A single tryptophan, the only one in this bacterial TusA family sulfurtransferase, sits in a helix at one side of the binding site, beside a patch of leucine, proline and methionine and a run of lysines. The binder is an antibody Fv, with residues numbered sequentially along each chain. All structures and changes in binding described here come from computation, and none has been measured.

Target: MDLTNINPEQLLNTCGLTCPMPLLKTKKFLKGMKEGQILEIHGNDPGSKNDIPAWGNKNGNEFLGMSDIDDGVTRYFIKKG

Starting design: VH: QVQLQQSGAELVRPGTSVKISCKASGYFSEEAFIGWVKQRPGHGLEWIGDINYYGPAANYNEKFKGKATLTADTSSSTAYMQLSSLTSEDSAVYFCATESELEEYWGQGTTLTVSS VL: DIQMTQSSSSFSVSLGDRTTITCKASEDVGGIVAWFQQKPGNAPRLLISGTMFLQTGVPSRFSGSGSGKDYTLSITSLQTEDVATYYCQQEFTDPETFGGGTKLEIK

Modelled complex:
């Protein structure tokens, strides 16, 4: 996963939420995005590290990758299909 | 609070089309979708599709592609569903609902009767 | 499409009793399950989203649980206003699908 050249159009913060709410918010947010746009998602829920990647390729979307940043936050990148 | 007001009951003949309206009042997000649900006695609830109020992209259940056409008019805060080539299988109550993270609001329902 | 199965079409229960309504998905739906209440002549009302998250204004006697394919809605201390039909819904995979409904009646 090479995240250095990703240029997301939108940012969704789900920090403070626990499974399955980060995924639910991600799904609903992606629904309003245009095909080809990239969503960056932030979350600090450990369960989402499995859930978001597993879901991220569903419904024509493409999971581009994830990385950990400060304070237990993980970034996820999904391209709208 | 958001309120959704749907157009009144329709009695129509097979083979015709009908257009059901769903007018929103009150505050809602620019990214909110209006979803449409079909309810027939004994068949439960079926999701038809949804449409974004402020960008006219619509999403459809494959089962209803070709049957339903969703549109929206942002100046009047009204979403529309047109049902075409009507048959008795289209007789149902149709609901519109907001699809937002804050609260879910439903219209009162529109009864469609397709009678020969 | 994911099927949502509510095995009981109706229950008869006494006022004040606890009751549960079950919903089984044909596939794992990741906890993305909602519960709705519908009374005759009315639109559905969202009670619970994300398996267990109670909506504003919904009485605390309603609760939800479950994971994977198996989900439940519980009502403690049943009251007369709880007489309704209850539907589960998955939002994990398009198209969103509903269970067939479970009607609660008073004995």

In the starting model, the light chain covers the greasy part of the site, with I32 on target P20 and L24, F53 on target M21, and F92 against target L23, W55 and K58. Acidic side chains meet the lysines: light-chain D94 pairs with target K27, light-chain E91 with K28, and heavy-chain D50 and E99 and light-chain E96 with K31. This is the first working design, and each trial is made from, and compared with, the working design of the moment.

The first trial, light-chain F53V, is predicted to leave binding about where it was. Valine rests on target M21 just as phenylalanine does, which suggests that this contact does not need an aromatic ring. The working design keeps F53.

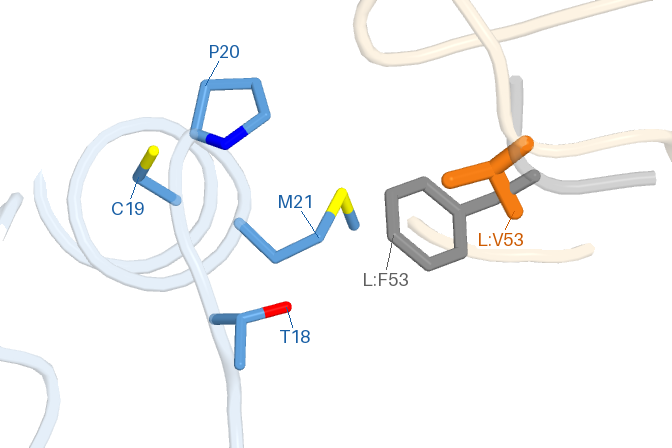
Light-chain F53V beside target T18, C19, P20 and M21, with the old side chain in gray, the new one in orange and the target's residues in blue. Dashes in these pictures mark polar contacts in a single prediction; only those that persist from model to model count as bonds in the text.

Combining light-chain V29I, G31F, E91Q and T93S also makes no appreciable predicted difference. The new F31 lies against target C19 and P20, while Q91 keeps the backbone hydrogen bond to target K27 but gives up the salt bridge to K28. Light-chain E27 and E96 pick up target K58 and K27, respectively, and positions 29 and 93 contribute little either way. Gains and losses may cancel, and the set is not kept.

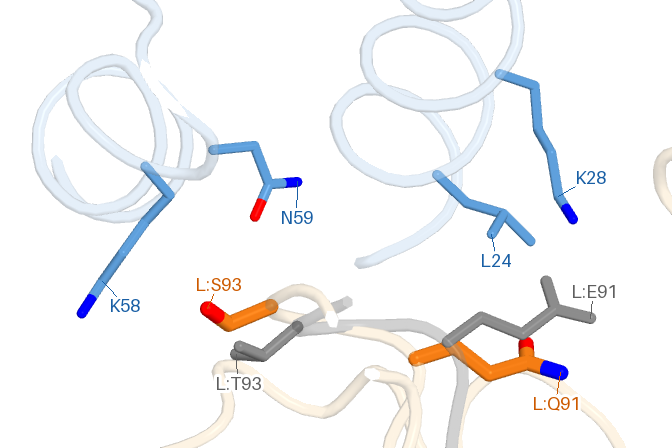
Light-chain E91Q and T93S with target L24, K28, K58 and N59.

With light-chain G30F, I32W, F92E and D94Y, the antibody is predicted to bind more weakly. The pose shifts: W32 sits on target L24 and K27, E92 pairs with K27 in place of the old packing around W55, and F30 finds no stable partner. Y94 leans on target K31, which loses its salt bridges to heavy-chain D50 and E99. Both hydrophobic and charged contacts are disturbed, so no single substitution can be blamed.

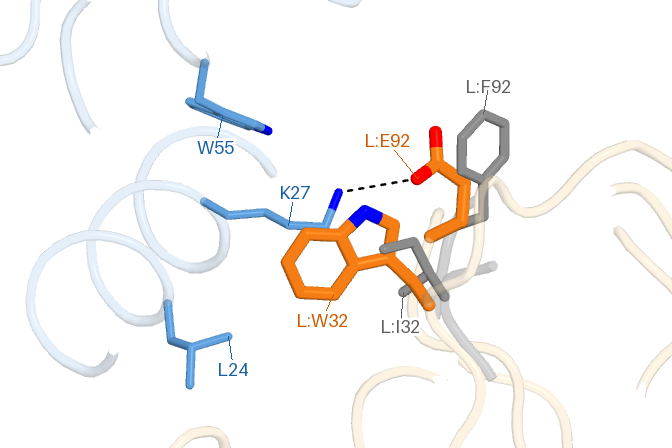
Light-chain F92E and I32W near target L24, K27 and W55, with the old binder laid onto the new pose.

Heavy-chain D50Y with light-chain G30A, G50D and D94Y is predicted to be very harmful. The variant cannot be placed reliably on the target, so there are no new contacts to read. It removes the aspartates that pair with target K31 and K27 and puts a charge near the nonpolar P20, M21 and L24, any of which could contribute.

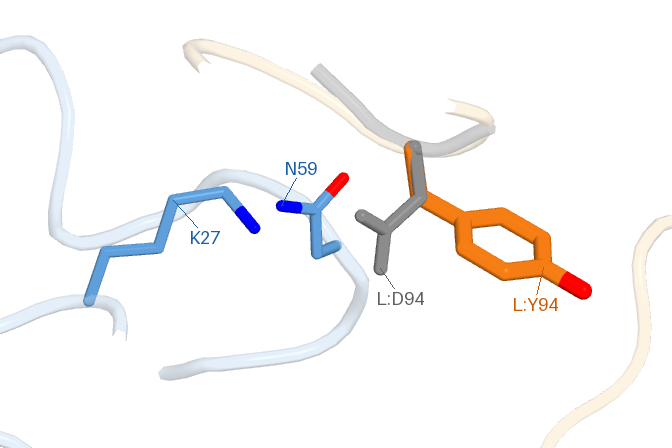
Light-chain D94Y near target K27 and N59, with the variant laid onto the earlier design's pose.

Next come heavy-chain E101D and light-chain F53N, T93D and D94F, which together weaken predicted binding. Much of the interface looks reasonable: D101 forms a salt bridge with target K25, N53 still touches M21, and D93 hydrogen-bonds to N59. But F94 cannot pair with target K27 and only grazes N59. That is a plausible cost, even with light-chain E96 now reaching the lysine.

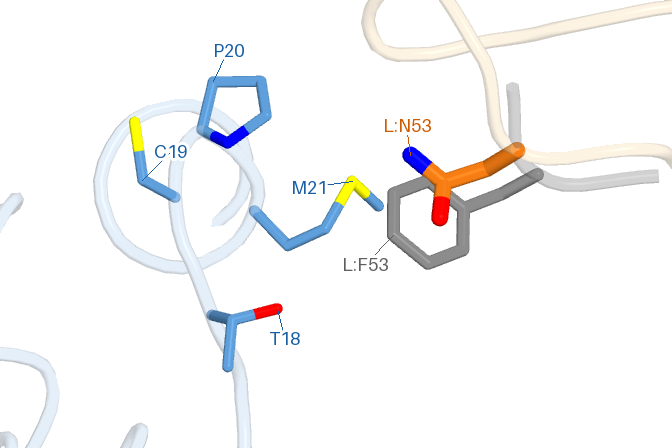
Light-chain F53N beside target T18, C19, P20 and M21.

On its own, light-chain F92E is predicted to be harmful. The backbone hydrogen bond to target W55 survives and the glutamate gains a salt bridge to K58, but the ring's packing against L23, W55 and K58 is gone. Light-chain I32 also comes away from target P20 and L24, and light-chain D94 stops packing against N59. The phenylalanine appears to seat this part of the light chain, and an exposed ion pair is a poor exchange for it.

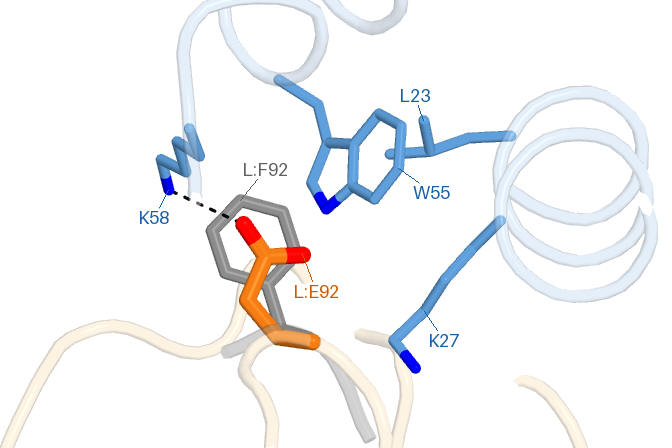
Light-chain F92E among target L23, K27, W55 and K58.

Light-chain T93D, tested alone, is predicted to be harmless but no help. Threonine only brushes target K58 and N59, whereas aspartate makes a salt bridge with K58. A flexible surface lysine is already well solvated, which may be why pairing it earns so little. The starting design remains the working design.

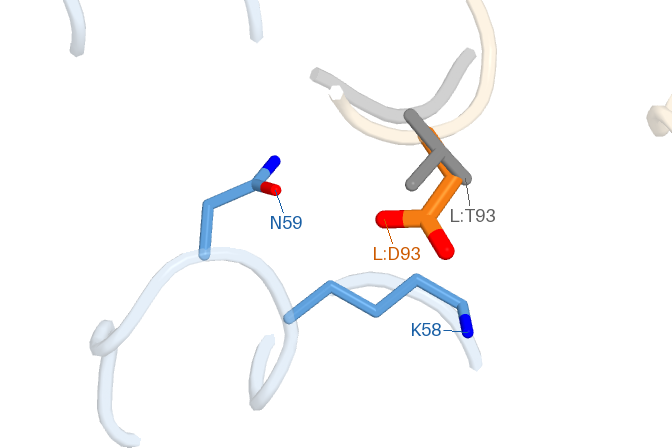
Light-chain T93D with target K58 and N59.

The heavy-chain A57I variant is predicted to bind more tightly. Alanine at this CDR-H2 position makes no lasting contact, but isoleucine reaches target G32 at the end of the lysine-rich helix. Glycine leaves the backbone exposed, offering a surface that a larger nonpolar side chain can cover. As the only substitution, A57I takes the credit, and it enters the working design.

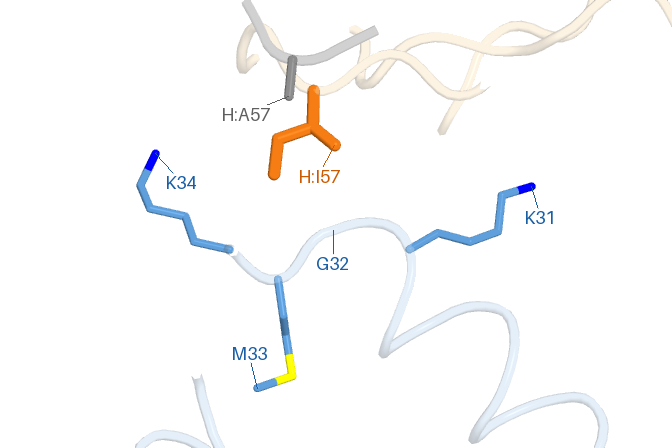
Heavy-chain A57I near target K31, G32, M33 and K34.

Predicted binding falls when heavy-chain D50Y joins light-chain I32W, G50Y and M52E. On the light chain, W32 and Y50 spread over the patch around target L23 and L24, while E52 has no steady partner. The pose moves, however, and heavy-chain F33 and I57 leave target G32. Target K31 loses its salt bridges to heavy-chain positions 50 and 99. The added bulk seems to buy contact on one side at the expense of the other.

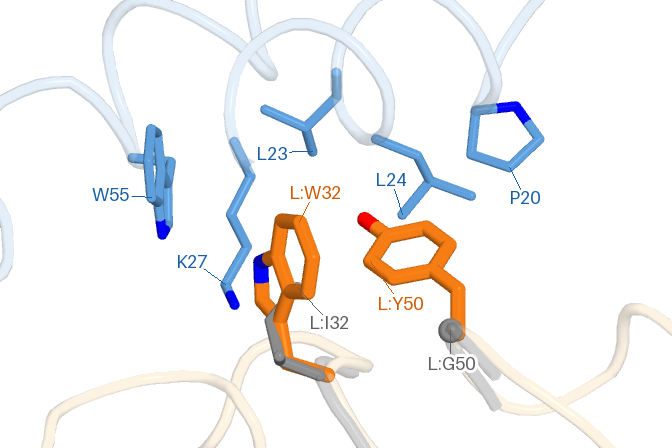
Light-chain I32W and G50Y with target P20, L23, L24, K27 and W55, the old binder laid onto the new pose.

Light-chain D94F by itself is predicted to bind more weakly. Phenylalanine preserves both the backbone hydrogen bond and the packing with target N59, so the evident loss is the salt bridge to K27. Light-chain E96 takes up that lysine, apparently without making good the loss. This points to the carboxylate as the useful feature of D94, and fits the earlier variants with rings here.

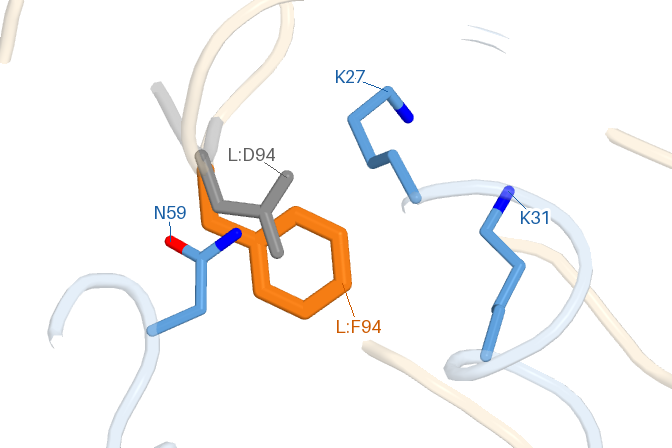
Light-chain D94F with target K27, K31 and N59.

Shortening an acid, through heavy-chain E101D, has essentially no predicted effect. In the working design, glutamate both packs against target K25 and pairs with it, and aspartate keeps just the salt bridge. The extra methylene seems to matter little, and E101 stays.

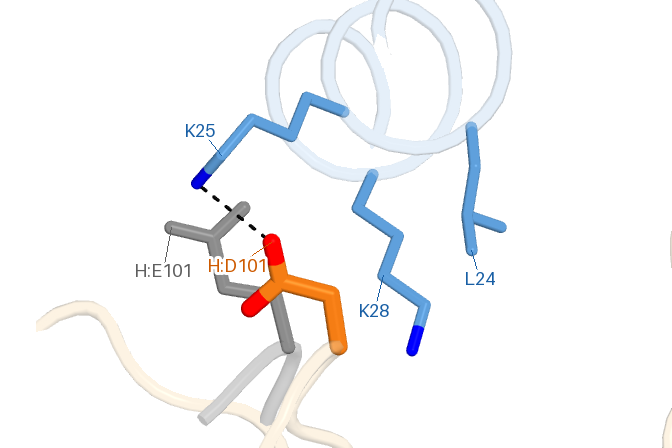
Heavy-chain E101D near target L24, K25 and K28.

A large predicted loss follows light-chain G31K, G50D, M52L and D94S. K31 of the light chain lies on target P20 and the new D50 on target L24, placing charges against nonpolar surface, while L52 makes no stable contact. S94 holds the backbone hydrogen bond to target N59 but loses the salt bridge to K27. Both very harmful sets so far contain G50D, which makes it suspect, though both also remove D94.

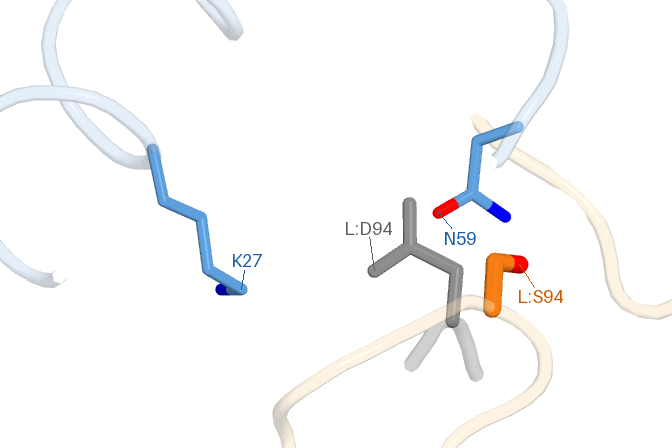
Light-chain D94S with target K27 and N59.

Heavy-chain F33H and N52Y, together with light-chain G30L and T93S, are predicted to be helpful. H33 stays on target K31 and adds a hydrogen bond to the backbone of K28, and Y52 covers G32, which asparagine hardly reached. Heavy-chain I57 moves along to target K34, heavy-chain N59 hydrogen-bonds to the backbone of K31, and heavy-chain E99 switches from K31 to K28. Light-chain L30 meets target D51, while S93 remains peripheral. A closer fit around the helix end is a reasonable explanation, though the contributions cannot be separated. All four are carried forward.

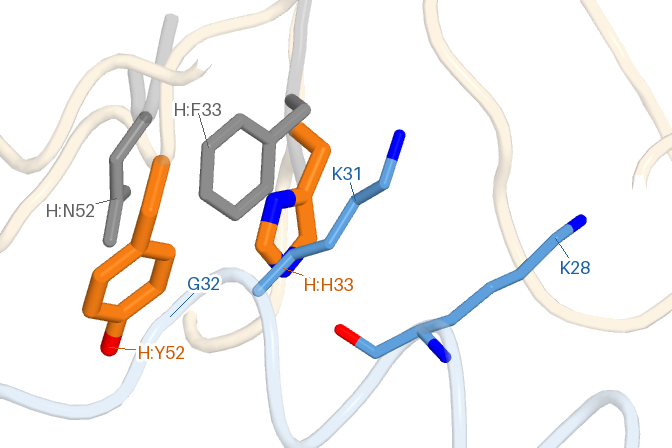
Heavy-chain F33H and N52Y with target K28, K31 and G32.

The trial of heavy-chain A32L with light-chain I32L, F53Y and E91Q is predicted to tighten binding. Y53 keeps the packing on target M21 and adds hydrogen bonds to T18 and the backbone of C19, a good use of a hydroxyl at the polar rim of a greasy patch. Light-chain L32 and Q91 retain their predecessors' contacts, and heavy-chain L32 stays off the target. Meanwhile heavy-chain Y52 settles against target K28 and K31, taking over the backbone hydrogen bond from H33. The tyrosines offer the most visible explanation, but nothing isolates them, and the whole set joins the working design.

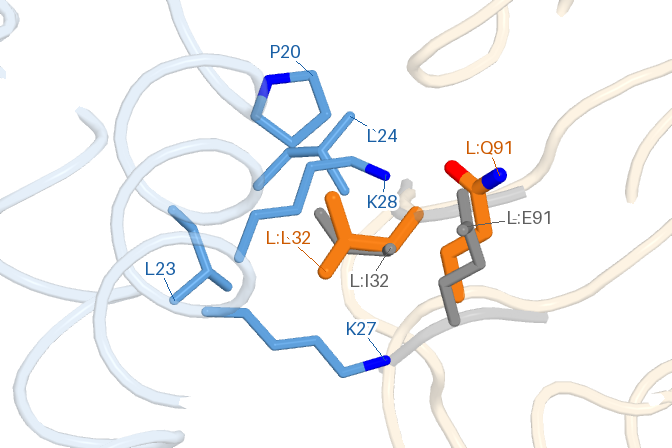
Light-chain I32L and E91Q with target P20, L23, L24, K27 and K28.

Heavy-chain I57V and L102K plus light-chain Y53N and Q91I are predicted to do harm. V57 keeps target G32 and K34 but no longer reaches M33, and K102 abandons the leucine's contacts with target L17, M21 and K25. N53 stays on target M21 without the hydrogen bonds to T18 and C19, whereas I91 behaves much like glutamine. Light-chain D94 also loses a salt bridge to target K31. Several modest losses may add up, and the set is dropped.

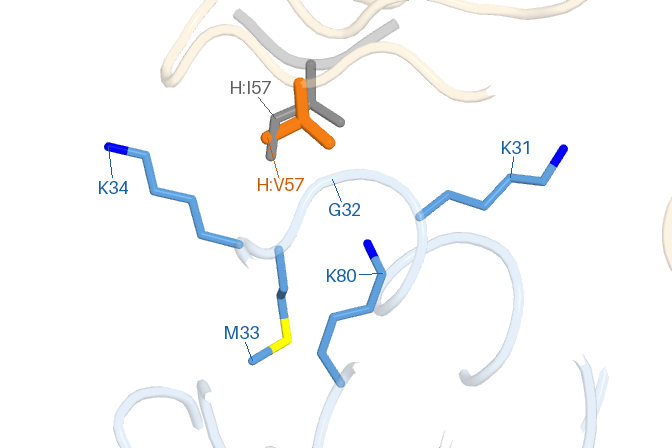
Heavy-chain I57V near target K31, G32, M33, K34 and K80.

Removing a side chain outright, with heavy-chain L102G, is predicted to be about neutral. The packing on target L17, M21 and K25 disappears, and heavy-chain Y52 and E99 no longer pack against K28. The contacts do not explain this tolerance, but it suggests that losing the leucine was not by itself the trouble in the previous trial. The working design keeps L102.

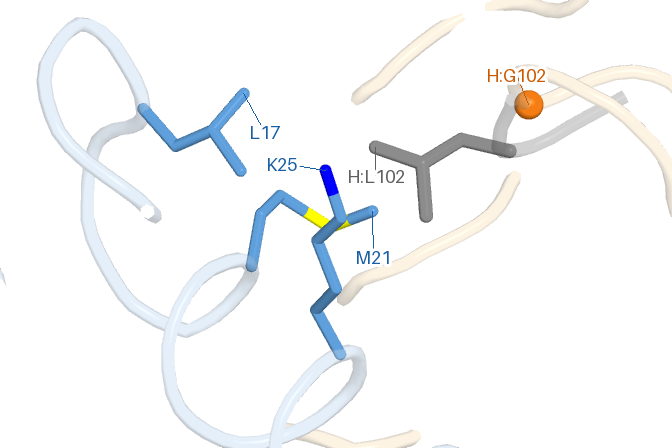
Heavy-chain L102G with target L17, M21 and K25.

The best design of the run therefore carries heavy-chain A32L, F33H, N52Y and A57I and light-chain G30L, I32L, F53Y, E91Q and T93S. It is predicted to bind much more tightly than the starting design, through a confidently modelled interface.

Final design: VH: QVQLQQSGAELVRPGTSVKISCKASGYFSEELHIGWVKQRPGHGLEWIGDIYYYGPIANYNEKFKGKATLTADTSSSTAYMQLSSLTSEDSAVYFCATESELEEYWGQGTTLTVSS VL: DIQMTQSSSSFSVSLGDRTTITCKASEDVLGLVAWFQQKPGNAPRLLISGTMYLQTGVPSRFSGSGSGKDYTLSITSLQTEDVATYYCQQQFSDPETFGGGTKLEIK

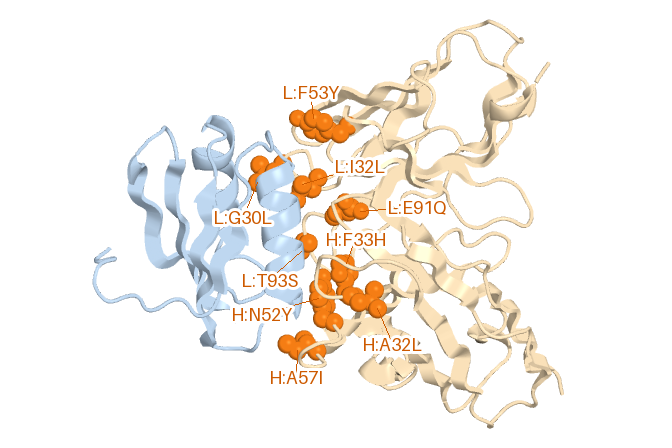
The whole final complex, with the target in pale blue, the binder in pale orange and the side chains that differ from the start as orange spheres.

For this target, the predictions favor an aromatic side chain at light-chain 92 against target W55 and K58, an acid at light-chain 94 for target K27, and a sizeable nonpolar residue at heavy-chain 57 over target G32 to K34. Each is supported by a single substitution. With evidence only from combinations, they also favor tyrosine at heavy-chain 52 along target K28, K31 and G32, tyrosine at light-chain 53 beside target T18, C19 and M21, a medium aliphatic residue at light-chain 32 on target P20, L23 and L24, and keeping heavy-chain D50 paired with target K31. Light-chain 93 and heavy-chain 101 and 102 look more forgiving. The things to avoid are trading the ring at light-chain 92 for a charge, removing the acid at light-chain 94 and, less certainly, pressing charges or very bulky rings from light-chain 32 or 50 onto the hydrophobic patch. Although the site is rich in lysines, an extra salt bridge is not by itself enough to improve predicted binding.